# Shaping a nanobody interface against a DUF4365 protein

The target was a DUF4365 domain-containing protein from Bacillales: MQFVTTPGVERLGSRDWNLIITIVTRLYQDNEYFLSFEAKTGNTVVTDGNENHLCTIDKLIFPPYVKVWAIYGDDGNSKYYTFLLPEEY

The starting binder was a nanobody of 116 residues: QVQLQESGGGLVQAGGSLRLSCVASGRSISGFLVVWFRQAPGKERKFVAAIYRKEISYAESVKGRFTISRDNAKNTVHLQMNSLKPEDTAVYYCHSIDVRTVEDYWGKGTQVTVSS

The site included the target's strand residues Phe34, Ser36 and Trp69, a loop from Asp48 to Glu51, and the chain end from Pro86 to Tyr89. The binder's second complementarity-determining region (CDR2) lay along that loop and across Trp69. Binder residues Leu33, Val35, Phe47 and Ile97 gathered around the target's Tyr89, while CDR3 also reached the target's Tyr33, Gly73 and Asp74. Numbering is sequential along each chain and follows no antibody scheme.

All structures and changes in binding were computed, and none was checked by measurement. Each step applied edits to the template, the best binder design up to that point.

## CDR2 and the contacts around it

Step 1. Once S57D/Y58D was introduced, the binder was predicted to hold the target far more loosely. Its Ser57 had rested against the target's Trp69 and Pro86 and hydrogen-bonded to the backbone of Pro86 and Glu87, while its Tyr58 only grazed Glu87. The variant could not be placed reliably on the target. New carboxylates may have been repelled by Glu87 and the nearby backbone carbonyls. The starting design remained the template.

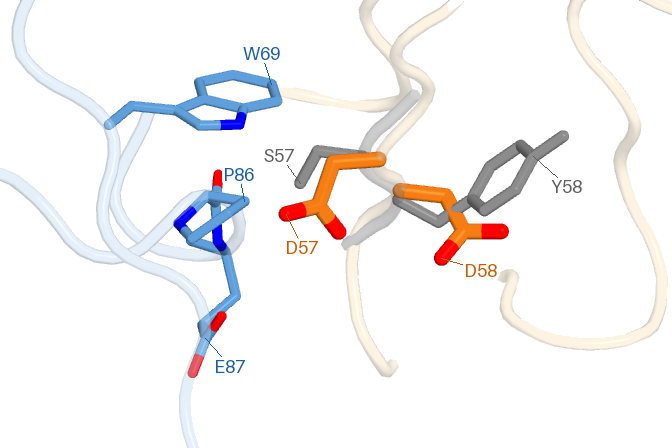
S57D/Y58D is laid onto the template's pose near target Trp69, Pro86 and Glu87, with old side chains gray, new ones orange and target residues blue. Each close-up shows one of several predicted models, with close polar atoms joined by dashes; the description keeps to bonds found in a majority of the models.

Step 2. For the Y52R/S57N variant, the predicted affinity declined steeply. The binder's Tyr52 had packed against the target's Phe34, and the edits exchanged that ring for a flexible cation while enlarging the serine near target Trp69. No dependable binding geometry emerged, so either edit could have been responsible. Both were dropped.

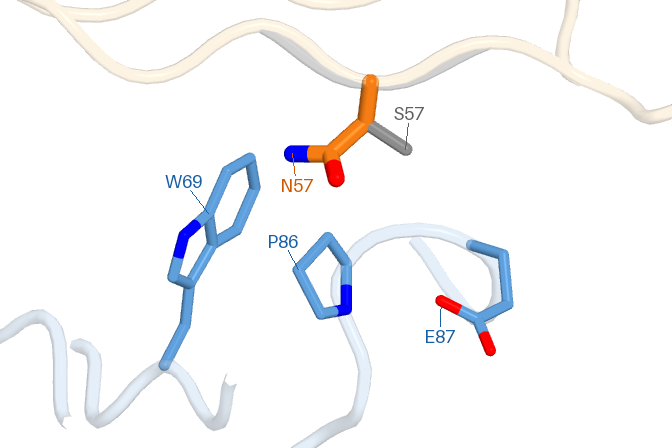
S57N is overlaid on the template's pose beside target Trp69, Pro86 and Glu87.

Step 3. Against the target, the I56F/V99K form was computed to perform far worse than the template. The binder's Ile56 had only brushed target Trp69, and its Val99 had leaned on target Tyr33. Extra bulk in CDR2 or a charge at a hydrophobic contact might have interfered, but the modelled complex was too uncertain to tell. The template stood.

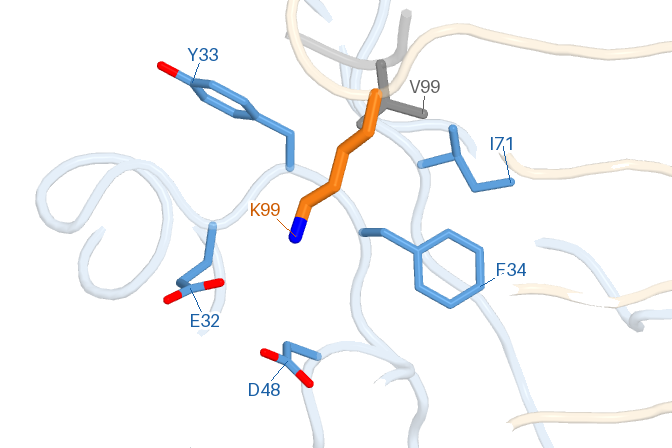
V99K is shown with target Glu32, Tyr33, Phe34, Asp48 and Ile71.

Step 4. Relative to the template, Y52A/S57G was predicted to leave a much poorer binder. The edits removed the ring that met target Phe34 and the hydroxyl beside target Pro86, and the variant found no convincing position. Lost packing or a more flexible CDR2 were plausible causes. Neither edit was kept.

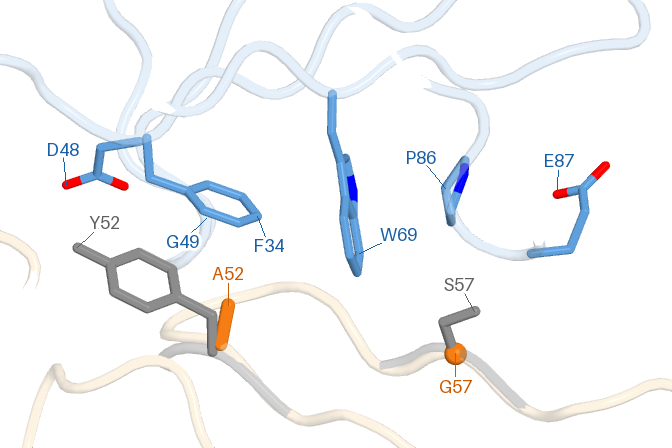
Y52A/S57G is laid onto the template's pose near target Phe34, Gly49, Trp69 and Pro86.

Step 5. According to the structural model, L33H/R100Y greatly decreased binding. The binder's Leu33 had touched target Tyr89, and its Arg100 had lain against target Tyr33. Histidine is more polar than leucine and perhaps suited the surroundings of Tyr89 less well, although no trustworthy new contacts were available to separate the edits. The pair was discarded.

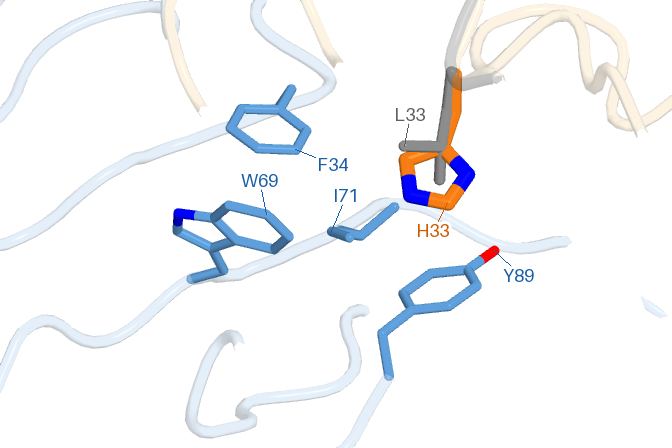
L33H is overlaid on the template's pose among target Phe34, Trp69, Ile71 and Tyr89.

Step 6. Given E55L/R100V, the binder was expected to bind far worse. Its Glu55 had hydrogen-bonded to the target's Ser36 and Trp69, formed a salt bridge with Lys67, packed against Phe34 and paired backbones with Gly49. Leucine cannot supply those polar side-chain interactions, a likely cost, though shortening binder Arg100 beside target Tyr33 may also have mattered. The variant's placement was unresolved, and the template stayed.

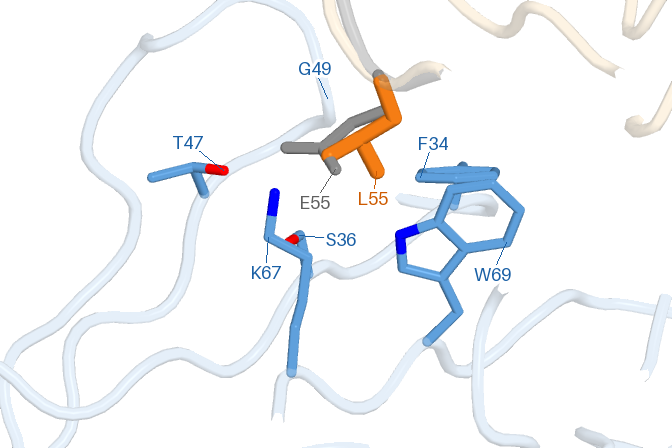
E55L is laid onto the template's pose near target Phe34, Ser36, Lys67 and Trp69.

Step 7. With Y52D/E55R in place, the modelled binder held the target much more weakly, and no reliable complex was obtained. Arginine put a positive charge where the binder had paired with target Lys67, and aspartate replaced the aromatic partner of target Phe34. Either mismatch could explain the loss, and neither edit went forward.

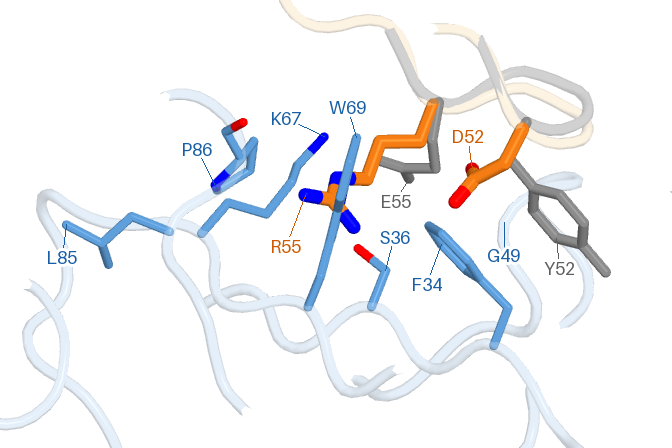
Y52D/E55R is overlaid on the template's pose near target Phe34, Ser36, Lys67 and Trp69.

Step 8. For V35W/K54S, the computed affinity fell sharply. The binder's Val35 had sat against target Tyr89, where tryptophan may have been too large. Its Lys54 had packed along target Asn50 and Glu51 and formed a salt bridge with the latter, which serine cannot do. The new contacts could not be established, and the pair was set aside.

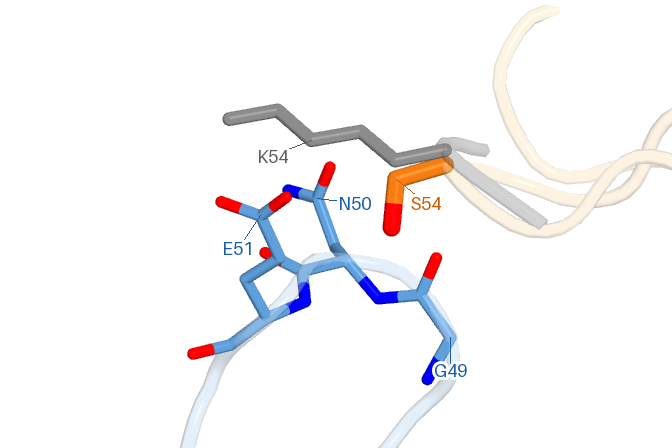
K54S is laid onto the template's pose beside target Gly49, Asn50 and Glu51.

Step 9. The S57K/I97M form performed far below the template in the prediction. A long lysine may have fitted poorly where the binder's serine had met target Trp69 and Pro86, while methionine altered a contact with target Tyr89. Without a credible bound structure, the cause remained open. The template was unchanged.

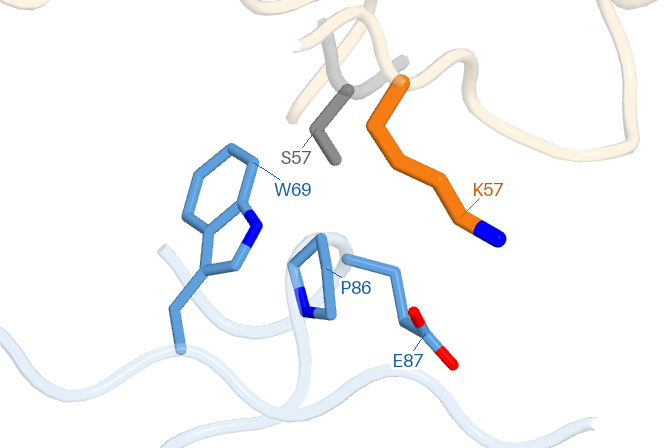
S57K is shown beside target Trp69, Pro86 and Glu87.

Step 10. Against the template, V35A/Y52L was predicted to make a far poorer binder, with no well-defined position on the target. Both new side chains were hydrophobic but smaller than those that had met target Tyr89 and Phe34. This suggested that size or shape mattered at one or both contacts. The starting design was retained.

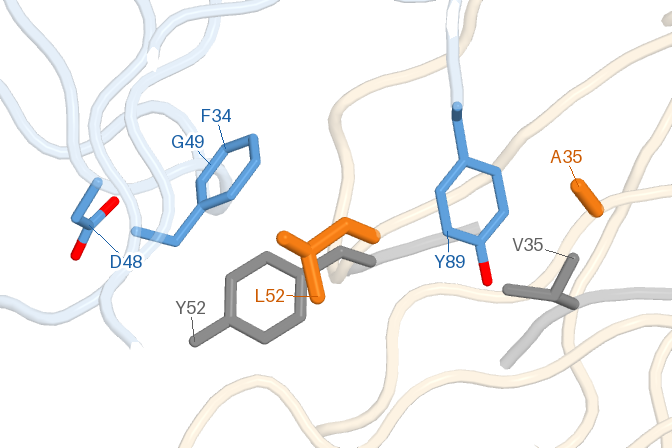
V35A/Y52L is shown with target Phe34, Asp48, Gly49 and Tyr89.

## CDR3, CDR1 and the surface around target Tyr89

Step 11. According to the structural model, I97R/V102T greatly increased binding. The binder's Arg97 packed against target Tyr89 as isoleucine had, and its Thr102 added target Tyr72 to the existing contacts with Gly73 and Asp74. Elsewhere, binder Leu33, Phe37 and Phe47 gained contacts with target Trp69, Tyr89 and Pro86, respectively. Binder Ser57 lost its hydrogen bonds to the target backbone, and binder Glu55 its packing against target Ser36.

Arginine can lie along an aromatic ring, and threonine offers roughly valine's shape with a polar hydroxyl. Together they may have let the binder settle more fully against the site, but neither could be credited alone. This variant became the template.

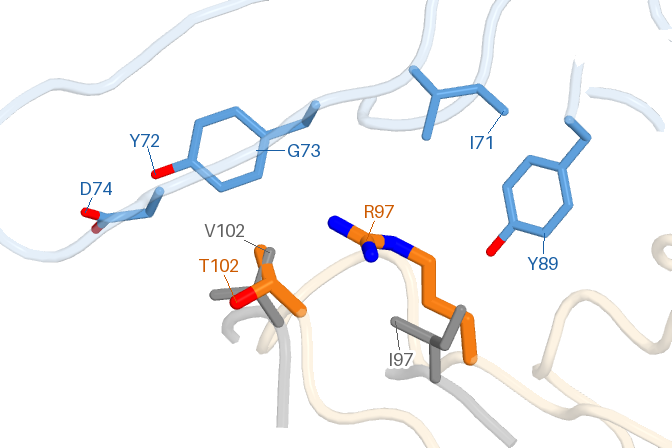
I97R/V102T is shown with target Ile71, Tyr72, Gly73, Asp74 and Tyr89.

Step 12. Given L33V/Y52A, the new template was expected to bind much worse. Its Leu33 had bridged target Trp69 and Tyr89, and its Tyr52 had met target Phe34 and Gly49. Shorter side chains probably could not span those distances, although the variant's geometry was too doubtful to confirm this. The edits were dropped.

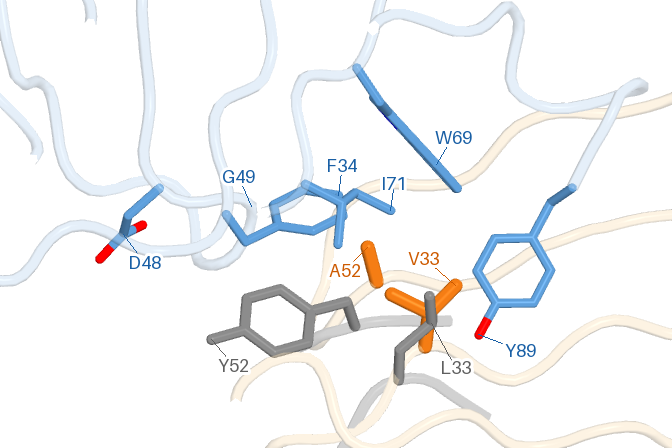
L33V/Y52A is shown with target Phe34, Gly49, Trp69 and Tyr89.

Step 13. Once F32N/D104E was introduced, the binder was predicted to hold the target more tightly. Neither position made a persistent target contact before or after, so direct contacts did not explain the gain. The effect may have been indirect: binder Arg97 acquired a hydrogen bond to the backbone of target Tyr72, and binder Val99 reached target Phe34. Both edits joined the template.

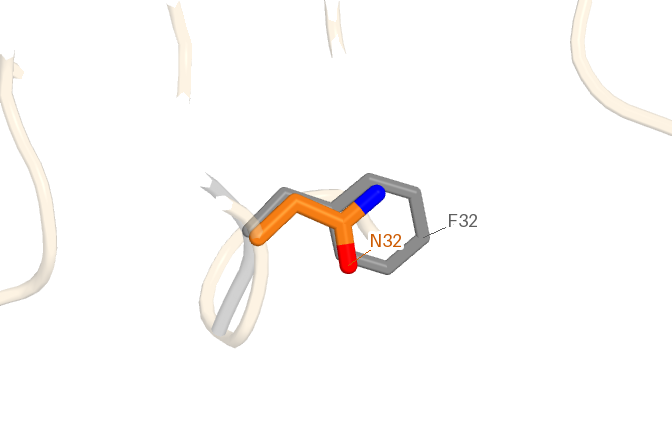
F32N is shown with no target residue close enough to be drawn.

Step 14. For the N32D/R97F variant, the predicted affinity dropped steeply. Binder position 32 still made no lasting contact. The new Phe97 lacked arginine's hydrogen bond and merely skimmed target Ile71, Tyr72 and Tyr89. Binder Phe47, Ala50 and Val99 also lost packing contacts, although Glu55 regained one. An aromatic ring appeared to be a poor substitute for arginine's reach and hydrogen bonding, but the charge at position 32 could have contributed. The template was kept.

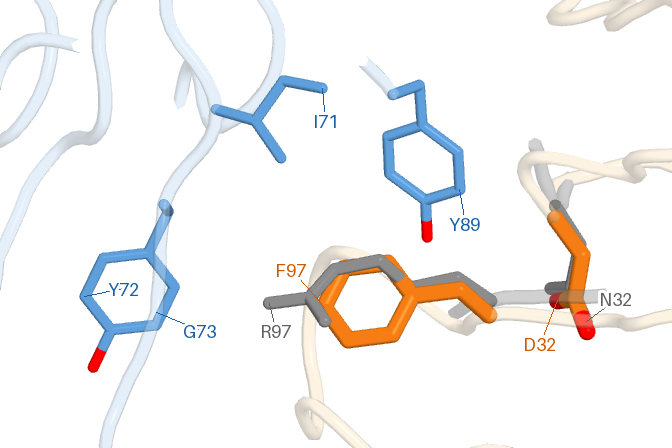
N32D/R97F is shown with target Ile71, Tyr72, Gly73 and Tyr89.

## The face around target Trp69 and its flanks

Step 15. Against the target, the L33I/S57M form was computed to perform far worse than the template. Both binder positions lost contact with target Trp69: Ile33 now met target Phe34, Ile71 and Tyr89, while Met57 met target Pro86 and Glu87. A hydrogen bond from binder His95 to target Tyr89 also disappeared, as did binder Phe47's contact with Pro86. Altered branching or added length may have shifted the fit, and neither edit was retained.

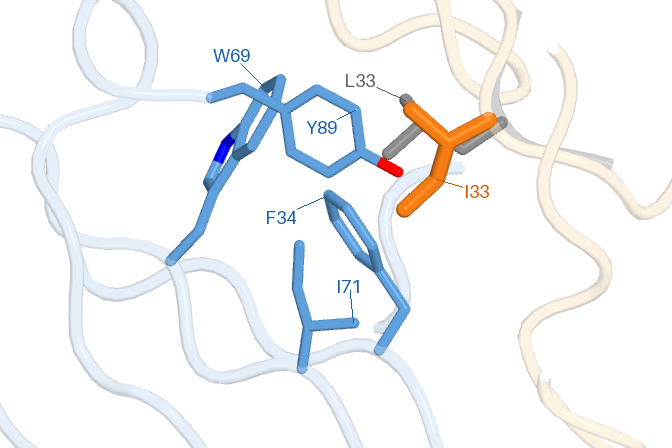
L33I is shown among target Phe34, Trp69, Ile71 and Tyr89.

Step 16. Compared with the template, E55L/R97F was predicted to leave a much weaker binder, whose place on the target could not be settled. The edits removed both the carboxylate that engaged target Ser36, Lys67 and Trp69 and the arginine that bonded to target Tyr72. Each had appeared in an earlier unfavorable pair, though never alone. The template stood.

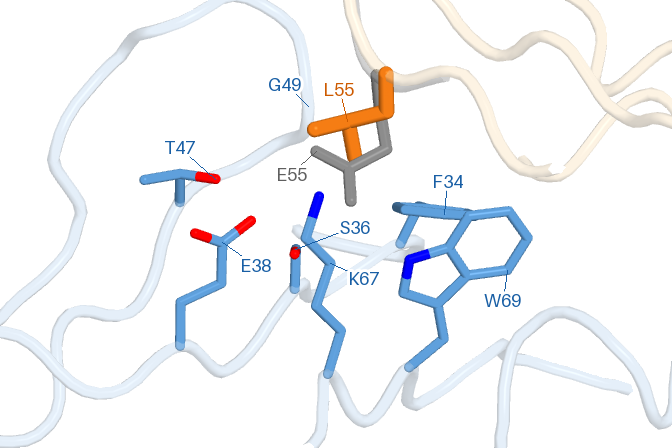
E55L is shown with target Phe34, Ser36, Gly49, Lys67 and Trp69.

Step 17. In the structural model, S57G/T102R decreased binding. The binder's Arg102 formed a salt bridge with target Asp74 but gave up threonine's packing against Tyr72 and Gly73. Its Gly57 scarcely reached target Trp69 and Pro86, and its Leu33, Phe47 and Ala50 lost contacts on that same patch. The new charge pair apparently did not repay the lost packing, and the edits were discarded.

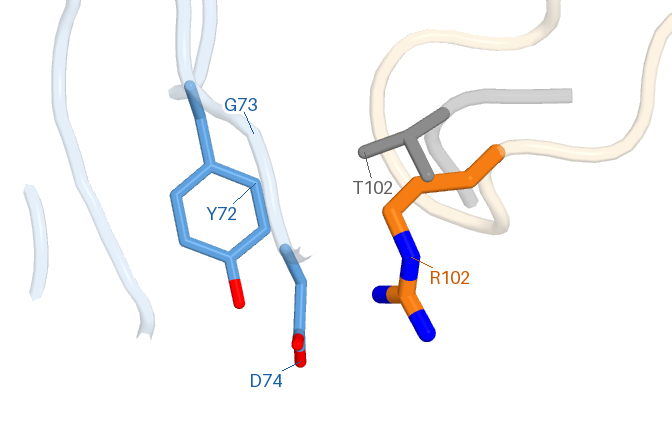
T102R is shown beside target Tyr72, Gly73 and Asp74.

Step 18. Given R97V/T102I, the binder was expected to bind far worse. Its Ile102 covered target Tyr72, Gly73 and Asp74, but its Val97 made no sustained contact. Binder Leu33 lost target Trp69, and binder Phe47 lost target Pro86 and Glu87, although binder Ser57 recovered a hydrogen bond to Pro86. Valine's short reach seemed the likelier cause. The template did not change.

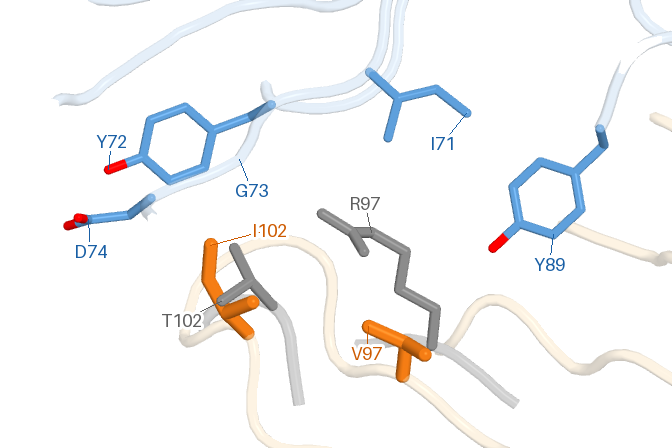
R97V/T102I is shown with target Ile71, Tyr72, Gly73, Asp74 and Tyr89.

Step 19. With K54Q/E55Q in place, the binder was predicted to hold the target far more loosely. Its Gln54 kept the backbone bond to target Gly49 and the packing along Asn50 and Glu51. Its Gln55 hydrogen-bonded to target Lys67 and Trp69, but no longer to Ser36 or Gly49. Both salt bridges vanished, along with contacts made by binder Leu33, Phe47 and His95. Since glutamine preserved much of the local packing, charge at one or both positions probably mattered. The edits were not kept.

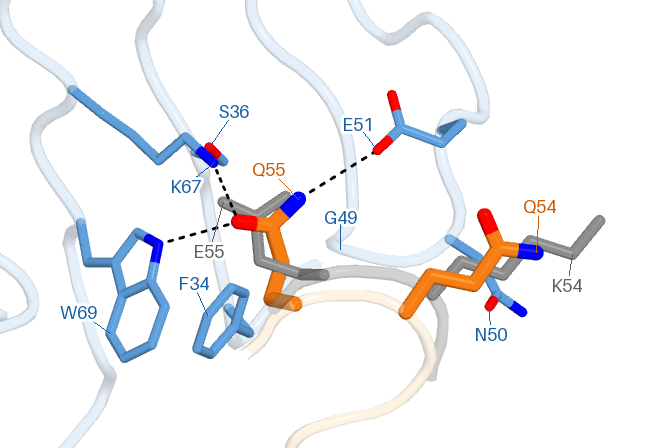
K54Q/E55Q is shown with target Ser36, Gly49, Glu51, Lys67 and Trp69.

## The interface as a whole

The best design carried F32N/I97R/V102T/D104E. Its interface was modelled with confidence, and it was predicted to bind far better than the start.

Its sequence was: QVQLQESGGGLVQAGGSLRLSCVASGRSISGNLVVWFRQAPGKERKFVAAIYRKEISYAESVKGRFTISRDNAKNTVHLQMNSLKPEDTAVYYCHSRDVRTTEEYWGKGTQVTVSS

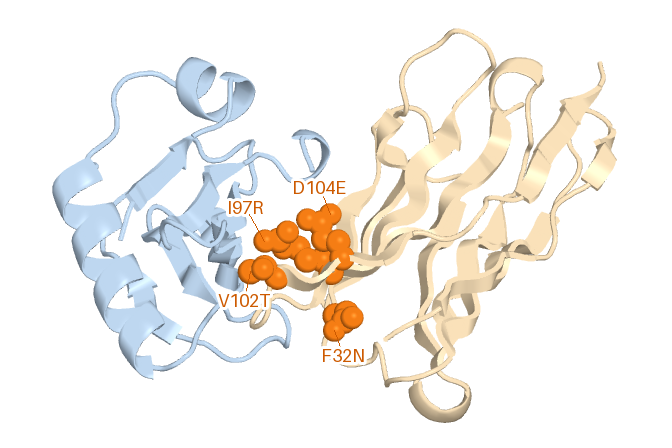
The final complex is shown with the target pale blue, the binder pale orange and the side chains changed by F32N/I97R/V102T/D104E as orange spheres.

The predictions favored a CDR2 with charges complementary to the target: binder Arg53, Lys54 and Glu55 opposite target Asp48, Glu51 and Lys67, respectively. Beside these, they favored an aromatic Tyr52 against target Phe34 and a small Ser57 against target Trp69 and Pro86. Target Tyr89 was best accommodated by the binder's hydrophobic Leu33, Val35, Phe37 and Phe47, with a hydrogen bond from His95. In CDR3, the preferred combination was a long hydrogen-bond donor, Arg97, and a compact Thr102 near target Tyr72, while binder Val99 and Arg100 covered target Tyr33.

Because edits came in pairs, these individual preferences remained inferences. Taken together, the predictions argued against neutralizing or reversing the charges at binder positions 54 and 55, removing the ring at 52, resizing 35 or 57, reshaping 33, replacing Arg97 with a hydrophobic residue, or trading broad packing for a salt bridge at the edge of the site.